The surface this antibody covers is a patchwork of helices and loops, with exposed hydrophobic side chains lying among charged ones. It belongs to an acyl carrier protein from Streptomyces. Nothing here is measured at the bench: both the structures and the effects on binding are computed.

Here is the target: MNDTTTTLDRLIAVVEALDPQLADADPDATYQALGLDSLTLTEISMRIESDFEVPVDDTEITEEFSLRSTARLVDDKLAHRTKEQ

And here is the starting antibody Fv: VH: DVQLQESGPSLVKPSQTLSLTCSVTGDSITNRIWSWIRKFPGNRLEYMGYVMHKGKTYYNPSLKSRISITRDTSKNQYYLDLNSVTTEDTATYYCANVSGRYWGQGTLVTVSA VL: DIVLTQSPATLSVTPGNSVSLSCRASQSIGTSLHWYQQKSHESPRLLIKAASIRLSGIPSRFSGSGSGTDFTLSINSVETEDFGMYFCQQVKEDPRTFGGGTKLEIK

Computed backbone of the complex, before any changes:
């Protein structure tokens, strides 16, 4: 049985470990609207760096991001890694 | 399922160093930002500081010369050291994650001669 | 440091009645405010984050409102289990600071 997982689905699983309420959040809502502060955003960056194995600077993911725009950032980082092989 | 538990002495003499341990289960301490908070008699809460990824720390300026927060990832523990204590450091000490979702039970430390 | 002033210091209420607790910040903090409950011999319990977002498992009788400098925690139809201390915390900047608390007690 084949199972395909998008970056957004993987990201939701990652952030659910930090805050279970994020699993059901609107993926287009900003982190500010979801009530995340700067230290929580740093925790998200830490988990993304670890789980997706891409570098994420502390300041790249801001309150204006959403789960979907974060997934796009991760996809861009993964695509650049592949192109520069 | 994340659980925190403080441990350490309940009585410390003035001028000594107060040393506490927070033991964490249910997650690796490298995955979150961890803090120390204390509650004085009279219900005043003070945020003491935190340790973040790669061991980077923040300390409340009111404590900066006296406070150290460290961690041991192999034991999944982080620590508070508060130097040169006085009776004004008598408080209940809590470990907590930075979001405030998970707290230890608190440990009362009395500073007295 | 951002100072948070909570009022009243003590609030006496008969179960079933509704109350509002005030938290005022010394400067604007947007919505970067949390509310905690602490009962005797217990650790603080996070109720509301970001001024108005109730955590999962917190009864719907608790609600938070406000932005900028003026914030309110409302408890609709107080239950006997609600008595204890309530603290606000600003998370806009370091050092994170707490209000002095409001004691909610039985009338």
């Amino acid at each position: 049985m084949n199972d395909t997982t998008t970056t957004l689905d993987r990201l939701i699983a990652v952030v659910e470990a930090l805050d279970p309420q994020l699993a059901d959040a609107d993926p287009d809502a900003t982190y500010q609207a979801l009530g995340l502060d700067s230290l929580t955003l740093t925790e998200i960056s830490m988990r993304i760096e670890s789980d997706f194995e891409v570098p994420v600077d502390d300041t790249e993911i801001t309150e204006e991001f959403s789960l979907r725009s974060t997934a796009r950032l991760v996809d861009d980082k993964l695509a650049h890694r592949t192109k520069e092989q | 399922d994340v659980q925190l538990q403080e441990s350490g002495p309940s009585l410390v003499k003035p001028s000594q160093t107060l040393s506490l341990t927070c033991s964490v289960t249910g997650d690796s301490i490298t995955n979150r930002i961890w803090s120390w908070i204390r509650k004085f008699p009279g219900n005043r809460l003070e945020y003491m500081g935190y340790v973040m990824h790669k061991g980077k720390t923040y300390y409340n300026p009111s404590l900066k010369s006296r406070i150290s927060i460290t961690r041991d990832t192999s034991k999944n523990q982080y620590y508070l050291d508060l130097n040169s204590v006085t009776t004004e450091d008598t408080a209940t000490y809590y470990c907590a994650n930075v979001s405030g979702r998970y707290w230890g039970q608190g440990t009362l430390v009395t500073v007295s001669a | 440091d951002i100072v948070l002033t909570q009022s009243p210091a003590t609030l006496s209420v008969t179960p079933g009645n509704s109350v509002s607790l005030s938290c005022r910040a010394s400067q604007s903090i947007g919505t970067s405010l949390h509310w905690y409950q602490q009962k005797s011999h217990e650790s603080p319990r996070l109720l509301i984050k970001a001024a108005s977002i109730r955590l999962s498992g917190i009864p719907s009788r608790f609600s938070g409102s406000g932005s900028g400098t003026d914030f309110t925690l409302s408890i609709n139809s107080v239950e006997t289990e609600d008595f204890g201390m309530y603290f606000c915390q600003q998370v806009k900047e370091d050092p994170r600071t707490f209000g002095g608390g409001t004691k909610l007690e039985i009338k």

Numbering runs sequentially along each chain, and heavy and light mark the antibody's residues. Each variant is compared with the template, the best design so far.

We begin with heavy Tyr50 to Arg and light Lys49 to Arg, which together are predicted to be highly detrimental to binding. In the template, the tyrosine rests on target Leu39 and the lysine forms a salt bridge with target Asp19. The variant cannot be placed reliably. A charge beside that leucine may be unwelcome, but either swap could be responsible.

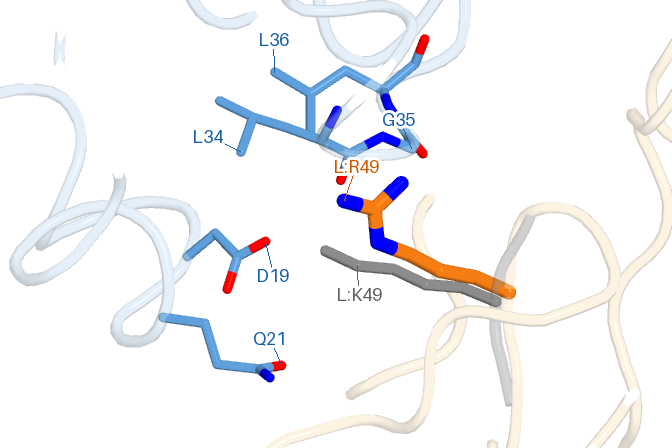
Light Lys49 to Arg, laid onto the template's pose near target Asp19, Gln21 and Leu34, with the old side chain gray, the new one orange and target residues blue. Only one of the repeated predictions is pictured each time, with dashes for its possible hydrogen bonds; the text follows the consensus of the predictions, so the two can differ.

For heavy Asn31 to Ser with heavy Arg32 to Lys, the computed outcome is a loss. The asparagine lies against target Arg47, while the arginine hydrogen-bonds to the backbone of target Ala17 and Leu18. Lysine keeps the charge with fewer hydrogen-bond donors, though without a trustworthy pose we cannot tell whether that matters.

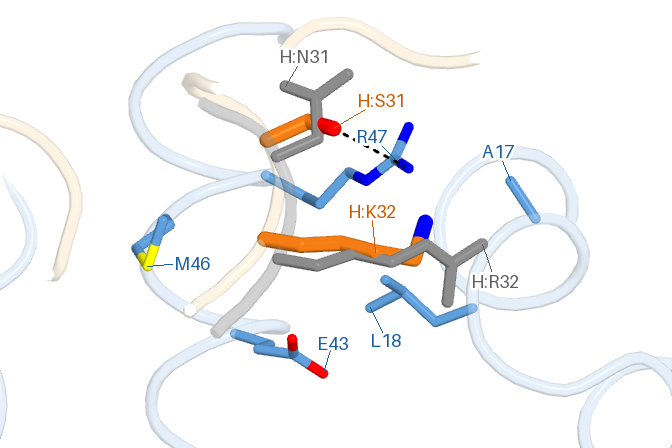
Heavy Asn31 to Ser and Arg32 to Lys, with target Ala17, Leu18 and Arg47.

Heavy Asn31 to Arg, on its own, likely ties with the template. The new side chain reaches target Asp51 for a salt bridge, and a backbone hydrogen bond forms with target Arg47. But it also brings two positive charges together, which may cancel the gain. We keep the asparagine.

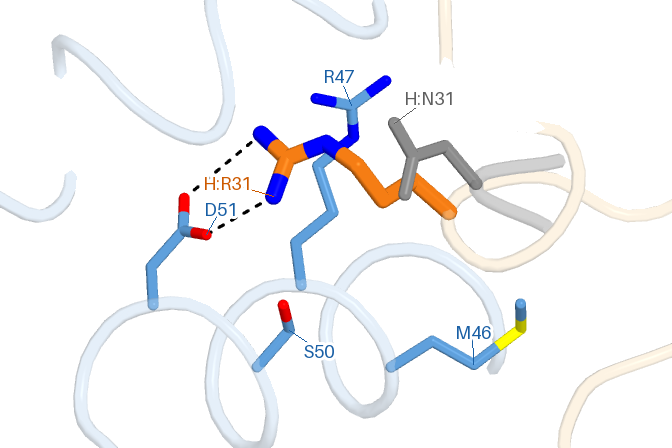
Heavy Asn31 to Arg, with target Arg47, Ser50 and Asp51.

According to the prediction, the heavy Val98 to Ile variant binds worse. The valine, in the third heavy loop, sits against target Leu39. Isoleucine adds just one carbon, yet no dependable pose emerges, so space here may be tight.

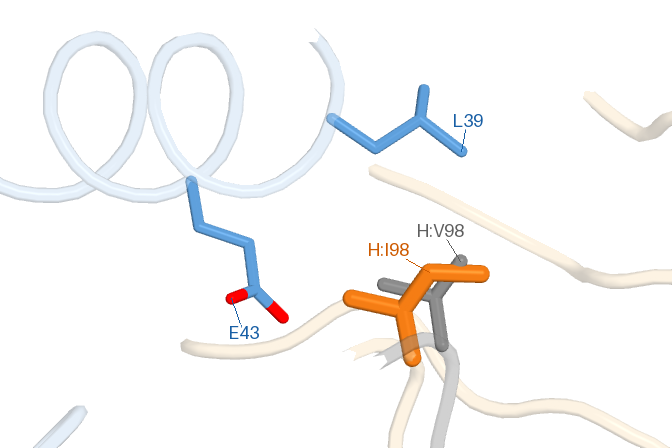
Heavy Val98 to Ile, with target Leu39 and Glu43.

Heavy Tyr50 to Met together with heavy His53 to Trp greatly loosens modelled binding. The original rings contact target Leu39 and Met46, respectively, and the variant's placement is uncertain. Both replacements are hydrophobic, so hydrophobicity alone seems insufficient. Notice that both variants lacking heavy Tyr50 fare badly, although neither isolates it.

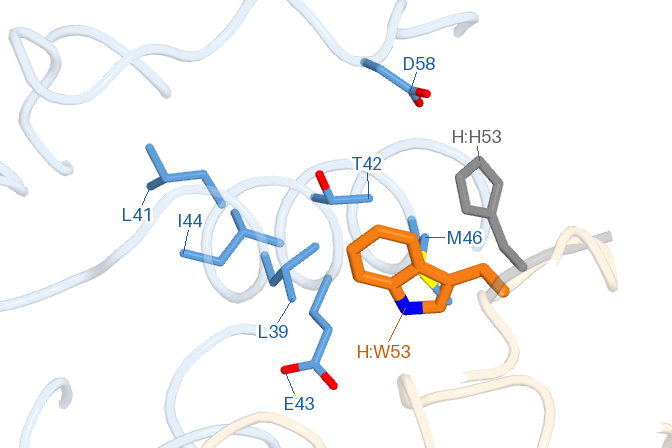
Heavy His53 to Trp, laid onto the template's pose near target Thr42, Met46 and Asp58.

Heavy His53 to Asn with light Asp94 to Leu is predicted to benefit binding. The smaller asparagine keeps the contact with target Met46, and the leucine grazes target Leu39, where the aspartate had no steady partner. Nearby, heavy Met52 gains contact with target Met46, and heavy Lys56 pairs with target Asp58. We cannot divide the credit, and both swaps enter the template.

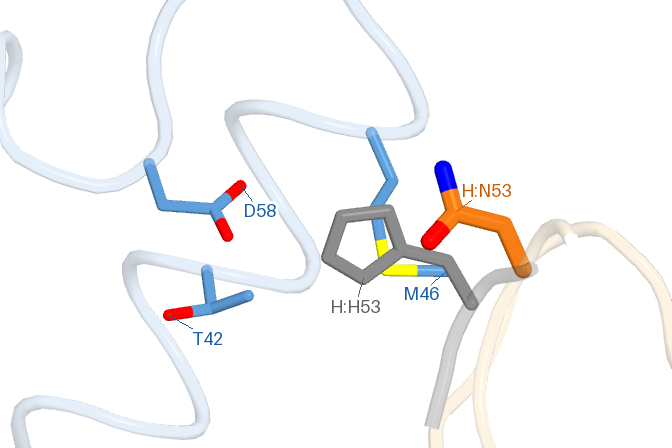
Heavy His53 to Asn, with target Thr42, Met46 and Asp58.

The expected result of heavy Arg32 to Val with light Ile53 to Thr is a large loss. Valine cannot make the arginine's side-chain hydrogen bonds, and threonine puts a hydroxyl where isoleucine meets target Leu34. Either could matter, and the pose is too uncertain to say.

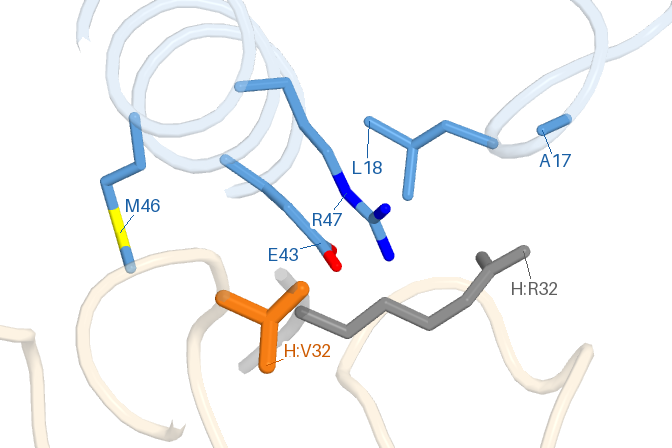
Heavy Arg32 to Val, with target Ala17, Leu18 and Glu43.

Against the template, heavy Met52 to Arg with heavy Arg101 to Tyr likely wins. At heavy 52, packing on target Thr42 and Met46 gives way to a salt bridge with target Asp58. At heavy 101, the salt bridge to target Asp19 becomes a hydrogen bond, and the ring lies against that residue and target Pro20. Aromatic rings often pack well on proline. Both swaps are carried forward.

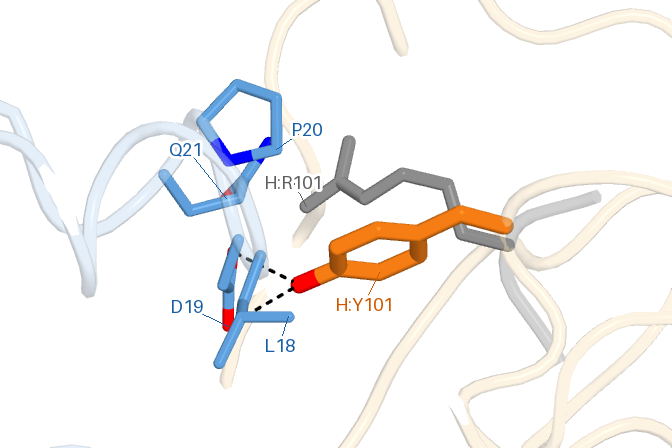
Heavy Arg101 to Tyr, with target Asp19, Pro20 and Gln21.

The heavy Arg32 to Gly variant is predicted to bind better. It gives up the hydrogen bonds to the backbone of target Ala17 and Leu18, and glycine itself only brushes the target. But heavy Val2 and Asp27 now settle against target Ala17, and heavy Asp27 regains a salt bridge with target Arg47. Having no side chain here may let the neighbours approach. This becomes our template.

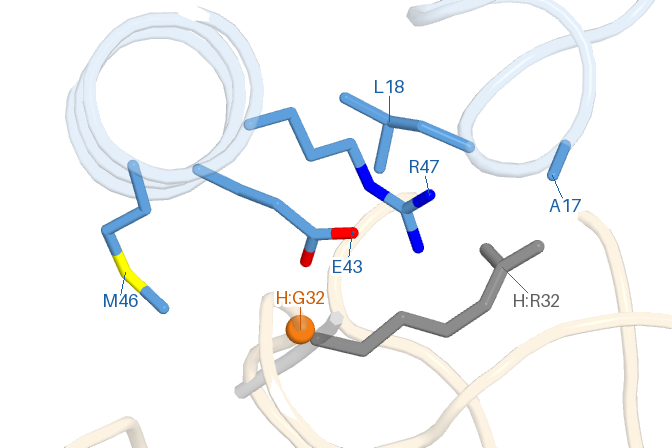
Heavy Arg32 to Gly, with target Ala17, Leu18 and Arg47.

Introducing light Leu55 to His and light Arg96 to Thr sharply weakens computed binding. Histidine loses the leucine's contact with target Gln21. Threonine holds neither the arginine's salt bridge to target Asp37 nor its packing on target Leu39, and heavy Tyr50 leaves that leucine too. The lost arginine is the natural suspect, though it is not changed alone.

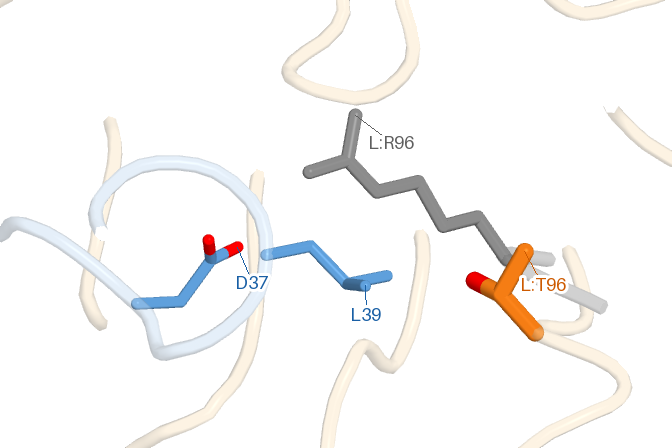
Light Arg96 to Thr, with target Asp37 and Leu39.

Heavy Arg52 to Leu is predicted to be detrimental. Leucine still touches target Met46, but it cannot form the salt bridge with target Asp58, and two hydrogen bonds elsewhere disappear. Because this is a single swap, it argues that the arginine's charge and reach are useful.

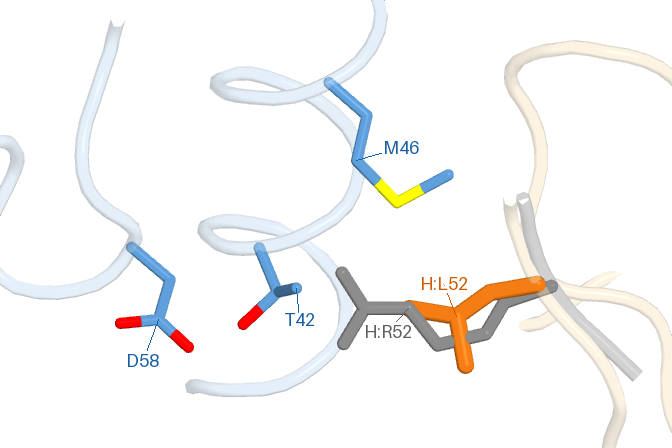
Heavy Arg52 to Leu, with target Met46 and Asp58.

With heavy Gly32 to Phe and light Leu55 to Thr, the modelled outcome is a loss. The ring reaches target Ala17 and Leu18, but heavy Val2 and Asp27 lose their hold on that alanine. Threonine drops the contact with target Gln21. This fits the idea that heavy 32 is best left small, with the second swap clouding the comparison.

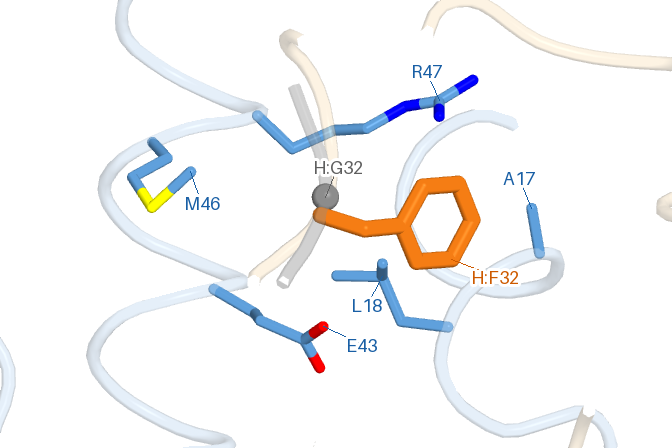
Heavy Gly32 to Phe, with target Ala17 and Leu18.

Heavy Asn31 to Asp with heavy Asn97 to Phe likely loses by a wide margin. Aspartate keeps the hydrogen bond to target Ser50, but makes no salt bridge with neighbouring Arg47. Phenylalanine trades a hydrogen bond to the backbone of target Leu18 for packing on Leu18 and Glu43. Heavy Val2 and Asp27 again leave target Ala17, perhaps displaced by the added bulk.

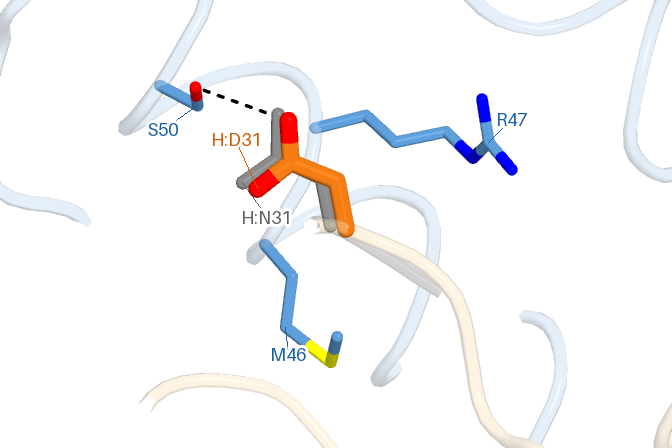
Heavy Asn31 to Asp, with target Arg47 and Ser50.

By the prediction, heavy Tyr101 to Phe binds much as the template does. The hydroxyl's hydrogen bond, by now directed at target Gln21, is gone, but the ring lies across target Asp19, Pro20 and Gln21. The ring therefore seems to matter more than the hydroxyl. Tyrosine stays.

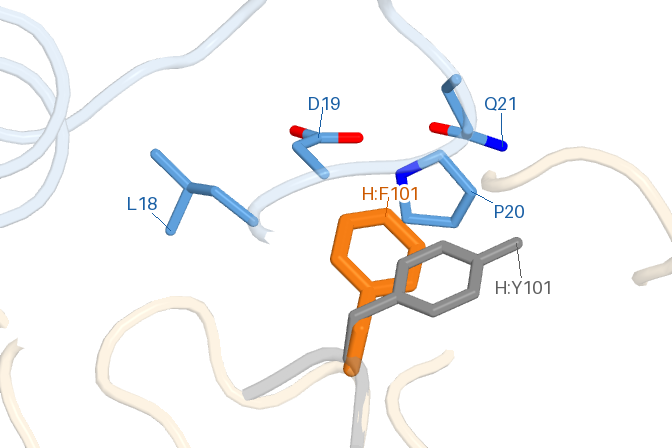
Heavy Tyr101 to Phe, with target Asp19, Pro20 and Gln21.

Heavy Asn31 to Ser combined with light Leu55 to Ala tightens predicted binding. Serine stays against target Arg47 but loses target Ser50, and alanine no longer reaches target Gln21. The gains lie elsewhere: heavy Ser99 meets target Leu18, heavy Tyr101 meets target Asp19, and light His34 hydrogen-bonds to target Asp37. Smaller side chains may let the antibody reseat. Serine also appeared in an earlier losing pair, so its value alone is unclear. We keep both swaps.

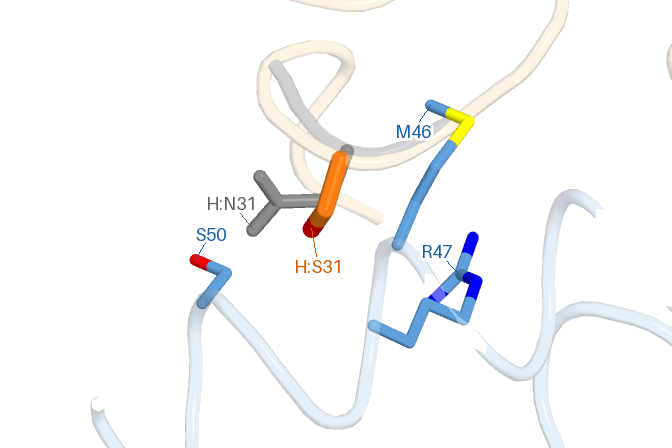
Heavy Asn31 to Ser, with target Arg47 and Ser50.

Heavy Tyr101 to Gly with light Ile53 to Gly is predicted to be very damaging. This strips away the ring on target Asp19 and Pro20 and the hydrophobic contact with target Leu34, and no reliable pose remains. Both side chains may be supports, but we cannot rank them.

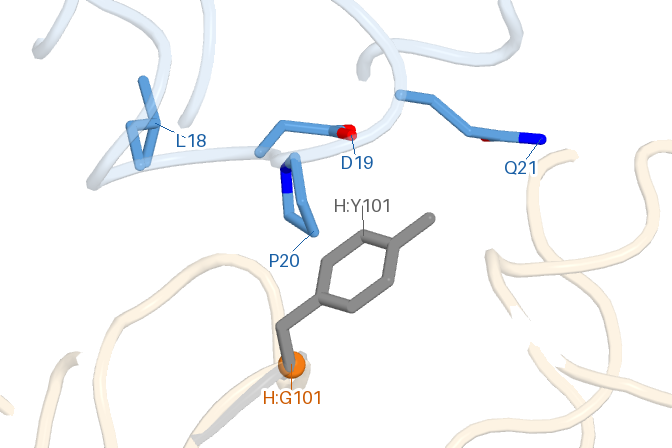
Heavy Tyr101 to Gly, laid onto the template's pose near target Asp19 and Pro20.

So the best design carries heavy Ser31, Gly32, Arg52, Asn53 and Tyr101, with light Ala55 and Leu94. It is predicted to bind far better than the start, through a confidently modelled interface.

Here is its sequence: VH: DVQLQESGPSLVKPSQTLSLTCSVTGDSITSGIWSWIRKFPGNRLEYMGYVRNKGKTYYNPSLKSRISITRDTSKNQYYLDLNSVTTEDTATYYCANVSGYYWGQGTLVTVSA VL: DIVLTQSPATLSVTPGNSVSLSCRASQSIGTSLHWYQQKSHESPRLLIKAASIRASGIPSRFSGSGSGTDFTLSINSVETEDFGMYFCQQVKELPRTFGGGTKLEIK

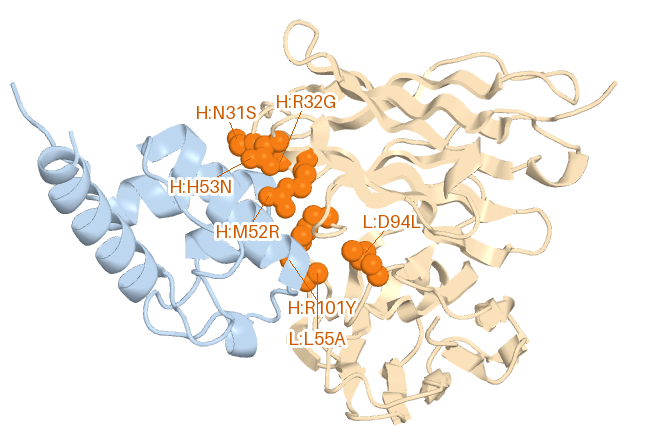
The final complex, with the target pale blue, the antibody pale orange and the side chains that differ from the start as orange spheres.

What does this target want? The predictions favor positive partners for its aspartates: heavy Arg52 for Asp58, light Arg96 for Asp37 and light Lys49 for Asp19, with the first supported by a single swap. In return, heavy Asp27 answers target Arg47. They favor close hydrophobic packing, with heavy Tyr50 and Val98 on target Leu39, heavy Ile33 across target Thr42, Glu43 and Met46, and light Ile53 on target Leu34. An aromatic ring at heavy 101 suits target Pro20, while small polar side chains at heavy 97 and 99 meet the backbone of target Leu18.

They also favor room to settle, above all glycine at heavy 32. The things to avoid are extra bulk at heavy 98 and probably at heavy 32 and 97, loss of the salt bridges to the target's aspartates, and stripping the side chains that cover its leucines and proline.